# Fitting a minibinder to a flavin reductase-like protein

The surface covered by the starting binder spans helices, strands and loops, and mixes hydrophobic patches with charged side chains. It belongs to a flavin reductase-like domain-containing protein from Actinomycetes. The 63-residue minibinder meets it with an N-terminal loop and two helices. All structures and binding changes here are computed predictions, not laboratory measurements.

Target sequence: MSVDATNTAAEQGPEILTPDVFREFMSSYPSGVTIVTAYDHDGAPRGFTCSSMCSVTMEPPTLLLCVNTRSATLDAVQDCTRFAVNLLHSGGESAARVFSSVQEDRFSKVRWRASTAGGLPILYEDAHAIAECRLTATRNVGTHTVLFGEIDAIILDHQPLHYRADMKPLLYCRRQFTAFTTQQP

Starting binder: EVEEDLGFAPYPSPEYDEALRKEFIKYLLKRMPRRLERVVENGGSEEEKEAIIEETIAKLKAA

Predicted structure:
Amino acid sequence: MSVDATNTAAEQGPEILTPDVFREFMSSYPSGVTIVTAYDHDGAPRGFTCSSMCSVTMEPPTLLLCVNTRSATLDAVQDCTRFAVNLLHSGGESAARVFSSVQEDRFSKVRWRASTAGGLPILYEDAHAIAECRLTATRNVGTHTVLFGEIDAIILDHQPLHYRADMKPLLYCRRQFTAFTTQQP
Amino acid sequence: EVEEDLGFAPYPSPEYDEALRKEFIKYLLKRMPRRLERVVENGGSEEEKEAIIEETIAKLKAA
Repeated sequence: MSVDATNTAAEQGPEILTPDVFREFMSSYPSGVTIVTAYDHDGAPRGFTCSSMCSVTMEPPTLLLCVNTRSATLDAVQDCTRFAVNLLHSGGESAARVFSSVQEDRFSKVRWRASTAGGLPILYEDAHAIAECRLTATRNVGTHTVLFGEIDAIILDHQPLHYRADMKPLLYCRRQFTAFTTQQP
Repeated sequence: EVEEDLGFAPYPSPEYDEALRKEFIKYLLKRMPRRLERVVENGGSEEEKEAIIEETIAKLKAA
């Protein structure tokens, strides 16, 4: 059998676009990790972990993020039109796992409060920076919805002590949480 | 051994996707009666109740 002789470079060219190939490609792109939070119609806090956030423009200050259409938090954001984006530090990995798992009582497992400016639920202990946003547009694409948020308040790291300044952004790459190391090879 | 699918990847495992679908359906079914109660409490119209029901049905069909 000479089937192996047909396994040339032409047959091993670009990968066939399958769900697994797509996931492998995207997982190789390192990202920060956020938790998006909002109140629902009944005033209960909702949130989900999101790694698909990016800046759009400064005029006006705008970000976007992508969320599964099957999200109670998306439903809440579309209803109340306000949300917070909590940028996680390296100590926030457990929060990121809680808010990406299918479970009912996520907010009992983190410390949170209403923000001073917009009264939004914020994860002040797990986040090193927080943007408070107004929903300005959405677009459905397949199984996900793109949210555009105009930023009207930003809370930066309020930890002036040196040890809090050493907390690195939480990263996600190749389906693993990671952070910068304190020593380089 | 197998990496956990955390659900914020753009292509979750079929097992995670089904769990997410079930949880979202439960959420919608819990939310709708509360929304209807608030319309009644606020003196809202039959048209407002119908809009809530139609919205919920549309989301259930898409789930």

Each variant edits the binder and is compared with the incumbent, the best design so far.

## 1. Positions 12, 23 and 24

Suppose p.Pro12Asp, p.Glu23Ile and p.Phe24Glu are introduced. What happens to predicted binding? It weakens greatly, and the starting design stays.

In the incumbent's first helix, Glu23 rests on target Val102 and Phe24 on target Arg70, Ser71 and Ala72. Binder Pro12, in the loop, only grazes the target. The variant cannot be placed reliably. Replacing a packed ring with a charge is a plausible cause, but the edits are not separated.

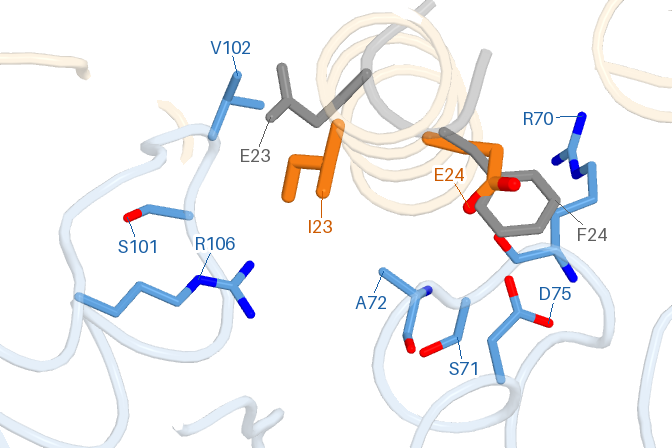
Edits p.Phe24Glu and p.Glu23Ile near target Arg70, Ala72 and Val102, with old side chains gray, new ones orange and target residues blue. Dashes in these pictures mark polar contacts in a single prediction; a bond that most other predictions lack is treated as absent in the text.

## 2. Positions 16 and 63

Is the target predicted to be bound less tightly after p.Tyr16Gln and p.Ala63Val? Yes, and both edits are dropped.

Binder Tyr16, in the first helix, hydrogen-bonds to the backbone of target Ser100 and lies against target Val102, whereas the binder's terminal Ala63 hardly reaches the target. No dependable pose emerges, so losing the ring's reach and packing surface is only a likely explanation.

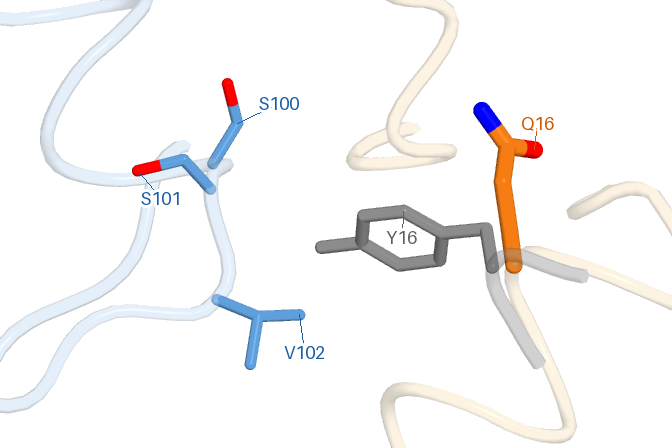
Edit p.Tyr16Gln beside target Ser100, Ser101 and Val102.

## 3. Positions 17 and 24

Should p.Asp17Gln and p.Phe24Leu go into the affinity-maturation round? Yes; they are predicted to boost binding, and this variant becomes the incumbent.

Binder Asp17, in the first helix, forms a salt bridge with target Arg70. Gln17 instead makes a hydrogen bond to target Asn68 and a backbone-mediated one with Arg70. Binder Leu24 keeps the packing on target Arg70 and Ala72 while giving up Ser71. A longer, neutral amide and a smaller hydrophobe may together fit this stretch better.

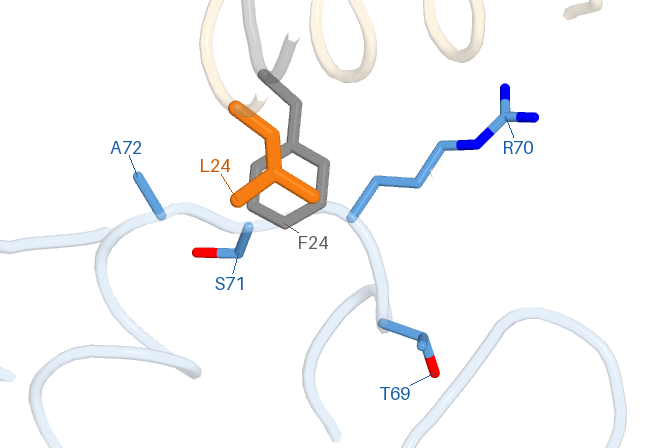
Edit p.Phe24Leu beside target Arg70, Ser71 and Ala72.

## 4. Positions 11 and 20

What happens to binding in the p.Tyr11Phe, p.Leu20Pro variant? It is expected to fall sharply, so the incumbent stands.

Binder Tyr11 touches target Pro19 and has a backbone hydrogen bond with target Arg23. Binder Leu20 nestles among target Asn68, Arg70 and Val102. The variant's placement is uncertain. Phenylalanine removes only a hydroxyl, while proline sacrifices leucine's packing and tends to break a helix, making it the stronger suspect.

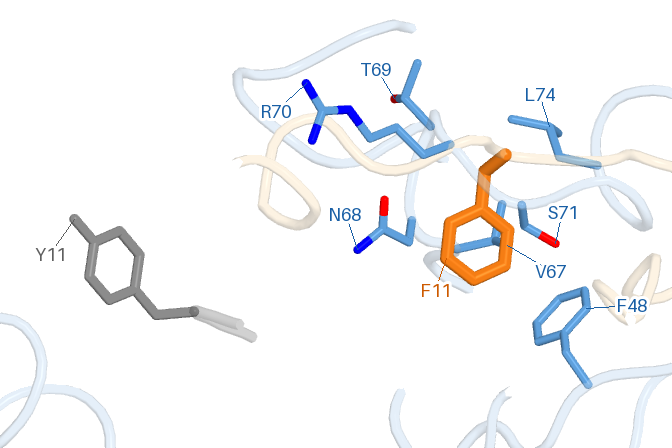
Edit p.Tyr11Phe with target Asn68, Thr69 and Arg70, the variant laid onto the earlier design's pose.

## 5. Positions 23 and 38

Suppose the binder receives p.Glu23Asp and p.Arg38Leu. How does predicted binding respond? It changes little, and the incumbent is kept.

The shorter Asp23 still touches target Val102 but loses the salt bridge that binder Glu23 makes with target Arg106. Further along the helix, Leu38 preserves packing on target His41 without arginine's hydrogen bonds to it or salt bridge to target Asp42. These polar links seem dispensable, perhaps because water competes for them.

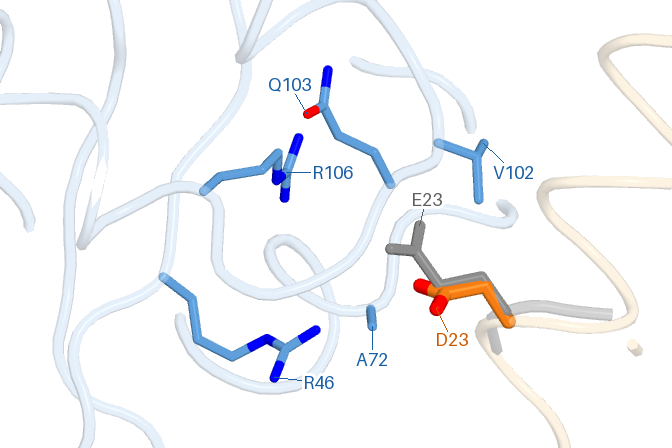
Edit p.Glu23Asp near target Val102 and Arg106.

## 6. Positions 12 and 24

Do p.Pro12Ala and p.Leu24Phe loosen the predicted hold on the target? Yes, and neither is carried forward.

Binder Pro12 now sits against target His144, a contact alanine loses. Phe24 regains target Ser71, yet binder Gln17 loses its backbone hydrogen bond with target Arg70, and binder Asp5 its salt bridge with target Arg23. The larger ring may nudge the helix out of place, although the loop edit could contribute.

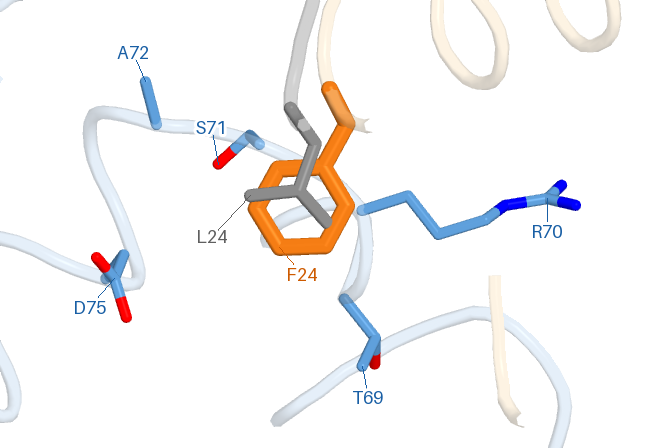
Edit p.Leu24Phe beside target Arg70, Ser71 and Ala72.

## 7. Positions 7 and 33

Do p.Gly7Asn and p.Pro33Ala belong in the maturation round? Yes; modelled binding improves, giving a new incumbent.

Binder Gly7 merely brushes target Ser100, and Asn7 merely brushes target Ser51. Binder position 33 has no lasting contact either way. Binder Arg31 gains a salt bridge to target Asp79, but other contacts disappear, so the interface offers no clear explanation. Alanine may steady the first helix where proline interrupts it.

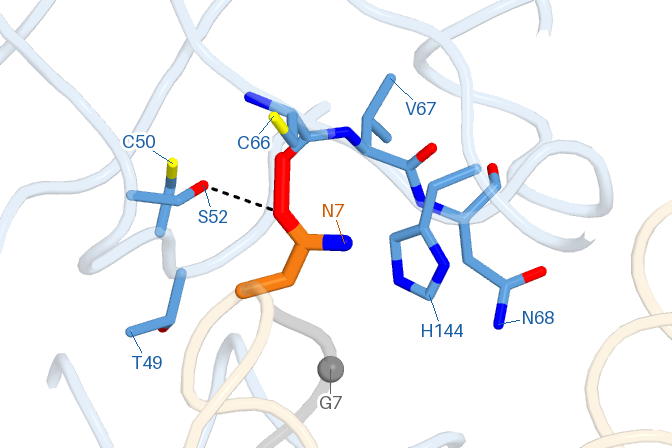
Edit p.Gly7Asn near target Thr49, Ser52 and Cys66, the old binder laid onto the new pose.

## 8. Positions 8, 9 and 27

Where does predicted binding go with p.Phe8Leu, p.Ala9Asn and p.Tyr27Glu? Far down, leaving the incumbent in place.

Binder Phe8 packs against target Thr49, Ser100, Tyr172 and Phe177; Leu8 reaches only Ser51. Binder Asn9 adds just glancing contact. Binder Tyr27 spreads over target Asp40, Arg46, Ala72 and Asp75, hydrogen-bonding to the last. Glu27 retains Ala72 and pairs with Arg46, but brings its negative charge near Asp40. Both lost packing and repulsion probably matter.

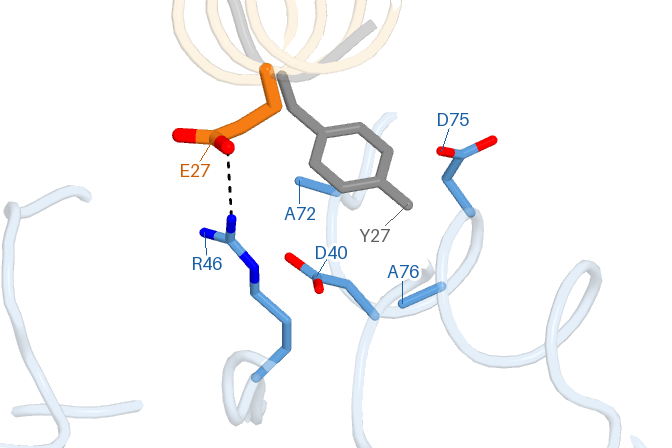
Edit p.Tyr27Glu among target Asp40, Arg46, Ala72 and Asp75.

## 9. Positions 10 and 35

Suppose p.Pro10Val and p.Arg35Met are made together. What is the expected effect on binding? It improves, and the variant takes over as incumbent.

Binder Pro10 has no persistent contact here, whereas Val10 packs against target Phe22, a natural hydrophobic pairing. In the helix, Met35 gives up arginine's contact with target His41. Binder Val2 and Glu4 also gain backbone-to-backbone hydrogen bonds with target Val102 and Ser100, respectively. Removing proline may let the loop settle differently.

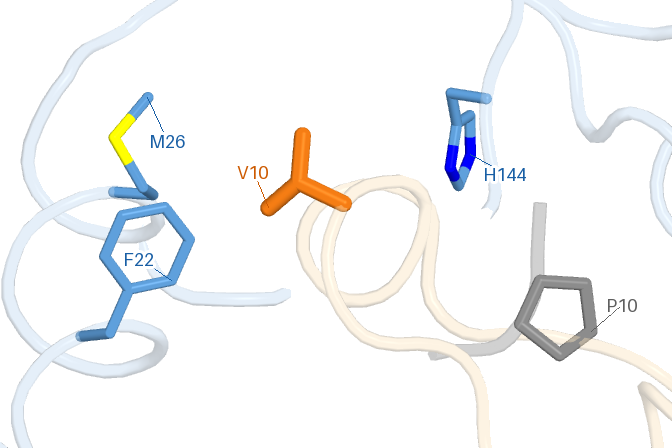
Edit p.Pro10Val near target Phe22, Met26 and His144, the old binder laid onto the new pose.

## 10. Positions 20 and 27

Is the modelled complex less tight after p.Leu20Ser and p.Tyr27Glu? Yes, much less, and the incumbent remains.

The binder loses the leucine that packs on target Asn68, Arg70 and Val102, and the tyrosine that covers the patch around target His41, Arg46 and Asp75. No trustworthy pose results. Serine is probably too small and polar to substitute, and glutamate would again face acidic neighbors.

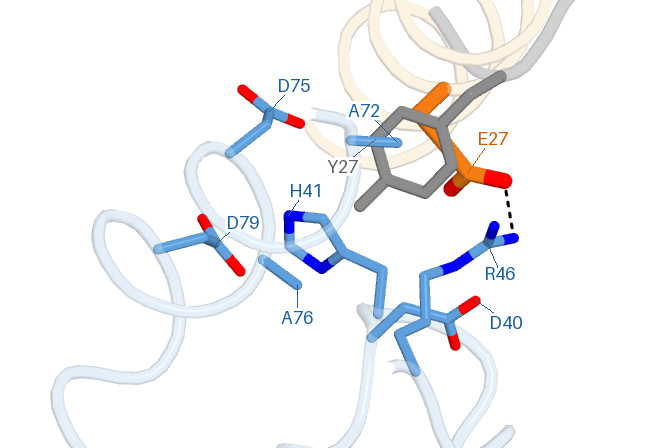
Edit p.Tyr27Glu near target Asp40, His41, Arg46 and Asp75.

## 11. Positions 7, 24 and 49

Should p.Asn7Gly, p.Leu24Phe and p.Lys49Met advance in affinity maturation? No; they are predicted to undermine binding.

In this incumbent, binder Asn7 touches target Ser27 and Tyr172 and hydrogen-bonds to the backbone of target Arg175; glycine keeps none of this. Binder Phe24 again adds target Ser71, while position 49, in the second helix, stays off the interface. The pose moves and N-terminal contacts are exchanged, so either the loop edit or the bulkier ring could be responsible.

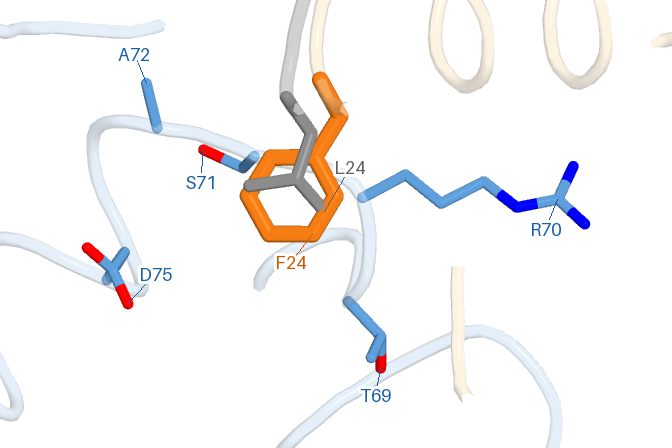
Edit p.Leu24Phe near target Thr69, Arg70, Ser71 and Ala72.

## 12. Positions 7, 17 and 24

What becomes of binding with p.Asn7Gly, p.Gln17Glu and p.Leu24Tyr? It is predicted to drop steeply, and the edits are discarded.

The pose shifts, with binder Gly7 only skimming the target. Binder Glu17 keeps the hydrogen bond to target Asn68 but trades the backbone bond with Arg70 for a salt bridge. Binder Tyr24 touches target Arg70 and Ser71 but loses Ala72. The result fits a preference for leucine over rings here, without isolating it.

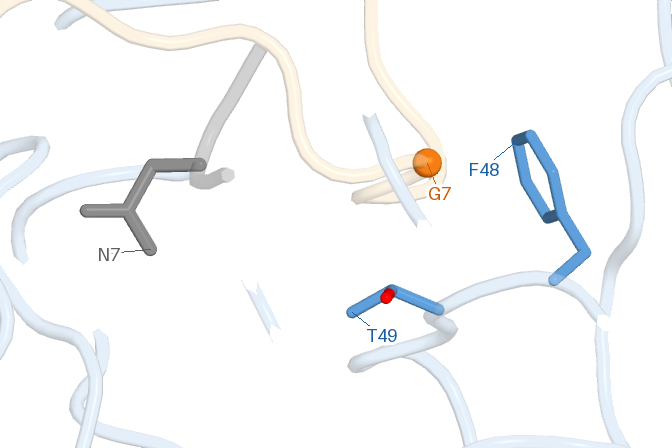
Edit p.Asn7Gly near target Phe48 and Thr49, the old binder laid onto the new pose.

## 13. Positions 8, 9 and 12

Suppose the loop takes p.Phe8Ile, p.Ala9Gly and p.Pro12Ala. What does predicted binding do? It strengthens, making this the incumbent.

Binder Phe8 has by now moved against target Arg23 and Arg175; Ile8 returns to the aromatic target residues Tyr172 and Phe177. The backbone hydrogen bond at binder position 9 switches from target His144 to Ser51, and Ala12 leaves His144. Binder Tyr16 gains packing on target Ser100 and Ser101, while the N-terminal tip loses contacts. Added flexibility may help seat the isoleucine. Since p.Pro12Ala also appears in the weaker-scoring variant 6, it earns no separate credit.

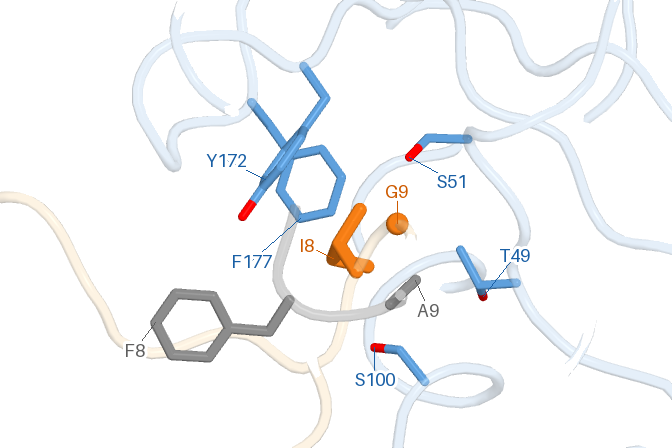
Edits p.Phe8Ile and p.Ala9Gly near target Ser51, Tyr172 and Phe177, the old binder laid onto the new pose.

## 14. Positions 11 and 20

Will the target be held less tightly after p.Tyr11Arg and p.Leu20Glu? The prediction says yes, so the incumbent stays.

Binder Arg11 keeps tyrosine's contact with target Arg23 and adds target Tyr172. Binder Glu20 hydrogen-bonds to target Asn68 but abandons leucine's packing there and on Arg70 and Val102. Binder Gln17 and Gly9 also lose their hydrogen bonds. As with proline and serine, the loss of a hydrophobic anchor seems costly.

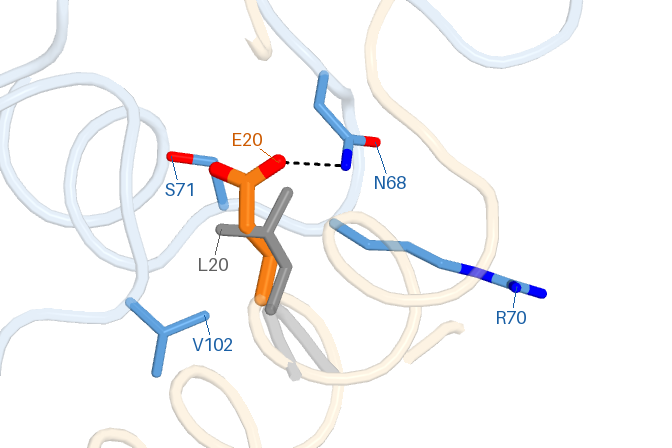
Edit p.Leu20Glu among target Asn68, Arg70 and Val102.

## 15. Positions 3, 7 and 21

Are p.Glu3Asp, p.Asn7Asp and p.Arg21Gly worth taking into maturation? No; computed binding declines.

Binder position 3 makes little contact either way. Binder Asn7 now barely meets the target, while Asp7 gains a hydrogen bond to target Asn68. Binder Gly21 removes a positive charge near target Arg70, but also arginine's packing against it. The contacts do not readily explain the decline; glycine may destabilize the helix.

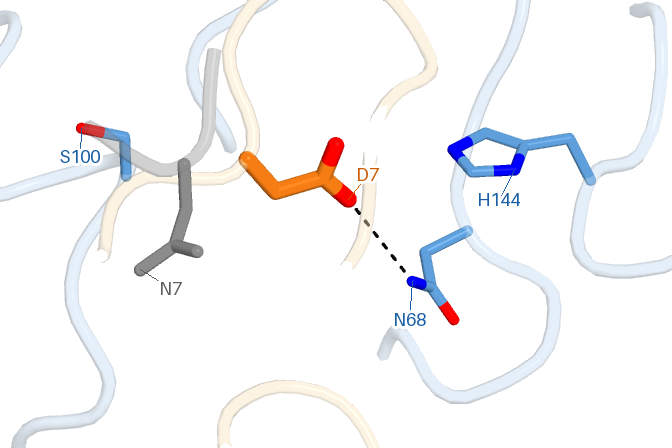
Edit p.Asn7Asp near target Asn68, Ser100 and His144.

## 16. Positions 5 and 8

How does binding fare in the p.Asp5Phe, p.Ile8Ser variant? It is expected to go down, and the incumbent holds.

Binder Phe5 exchanges aspartate's salt bridge with target Arg23 for packing on target Ser100. Binder Ser8 leaves target Tyr172 and Phe177 and forms a backbone hydrogen bond with target His144. The pose shifts and binder Gly9 loses its bond to target Ser51, suggesting that the edits together unseat the loop.

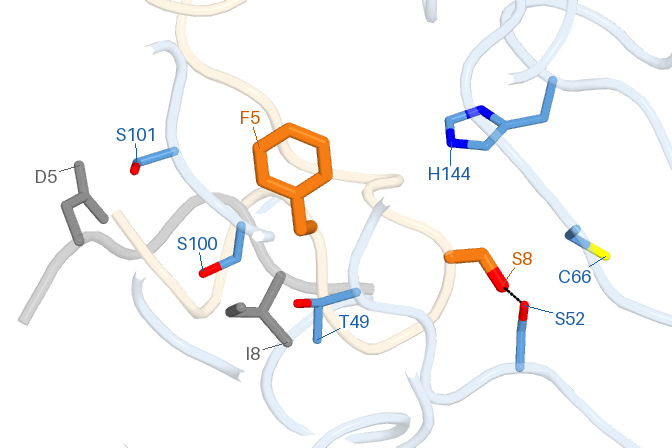
Edits p.Ile8Ser and p.Asp5Phe near target Thr49, Ser100 and His144, the old binder laid onto the new pose.

## What this target asks of a binder

The best design overall is variant 13, which also carries the edits of variants 3, 7 and 9. Its interface is confidently modelled, and its predicted binding is far better than the starting design's.

Final binder: EVEEDLNIGVYASPEYQEALRKELIKYLLKRMARMLERVVENGGSEEEKEAIIEETIAKLKAA

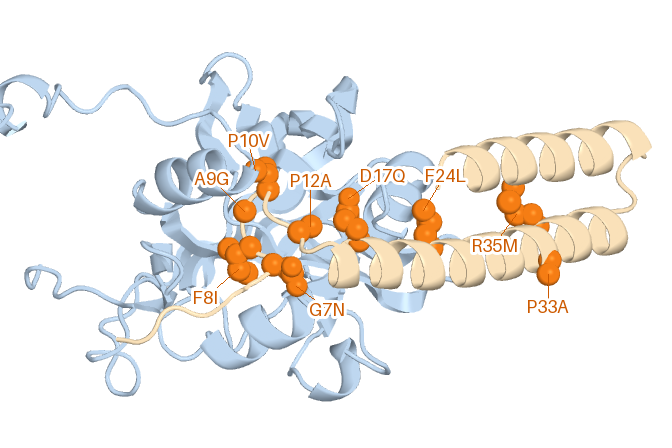
The whole final complex, with the target pale blue, the binder pale orange and side chains that differ from the start as orange spheres.

Because the edits come in groups, preferences at single positions remain inferences. Along the binder's first helix, the predictions favor Leu20 against target Asn68, Arg70 and Val102, Leu24 against target Arg70 and Ala72, and a neutral Gln17 hydrogen-bonding between the Asn68 and Arg70 sites. They favor tyrosine at binder position 16, beside target Ser100 to Val102, and at 27, over target Arg46 and Asp75. Binder Arg31, Arg34 and Lys59 complement target Asp42, Asp75 and Asp79, though they are never edited. The salt bridges from binder positions 23 and 38 appear optional.

In the binder's loop, the predictions favor branched hydrophobes, Ile8 on target Tyr172 and Phe177 and Val10 on target Phe22, with a flexible Gly9 between them. Asn7 accompanies the better designs, though its contacts vary.

The predictions argue against polar residues or proline at binder position 20, rings or acid at 24, acid at 27, serine at 8, and glycine or proline within the first helix. Above all, they disfavor giving up close packing for a new hydrogen bond or salt bridge.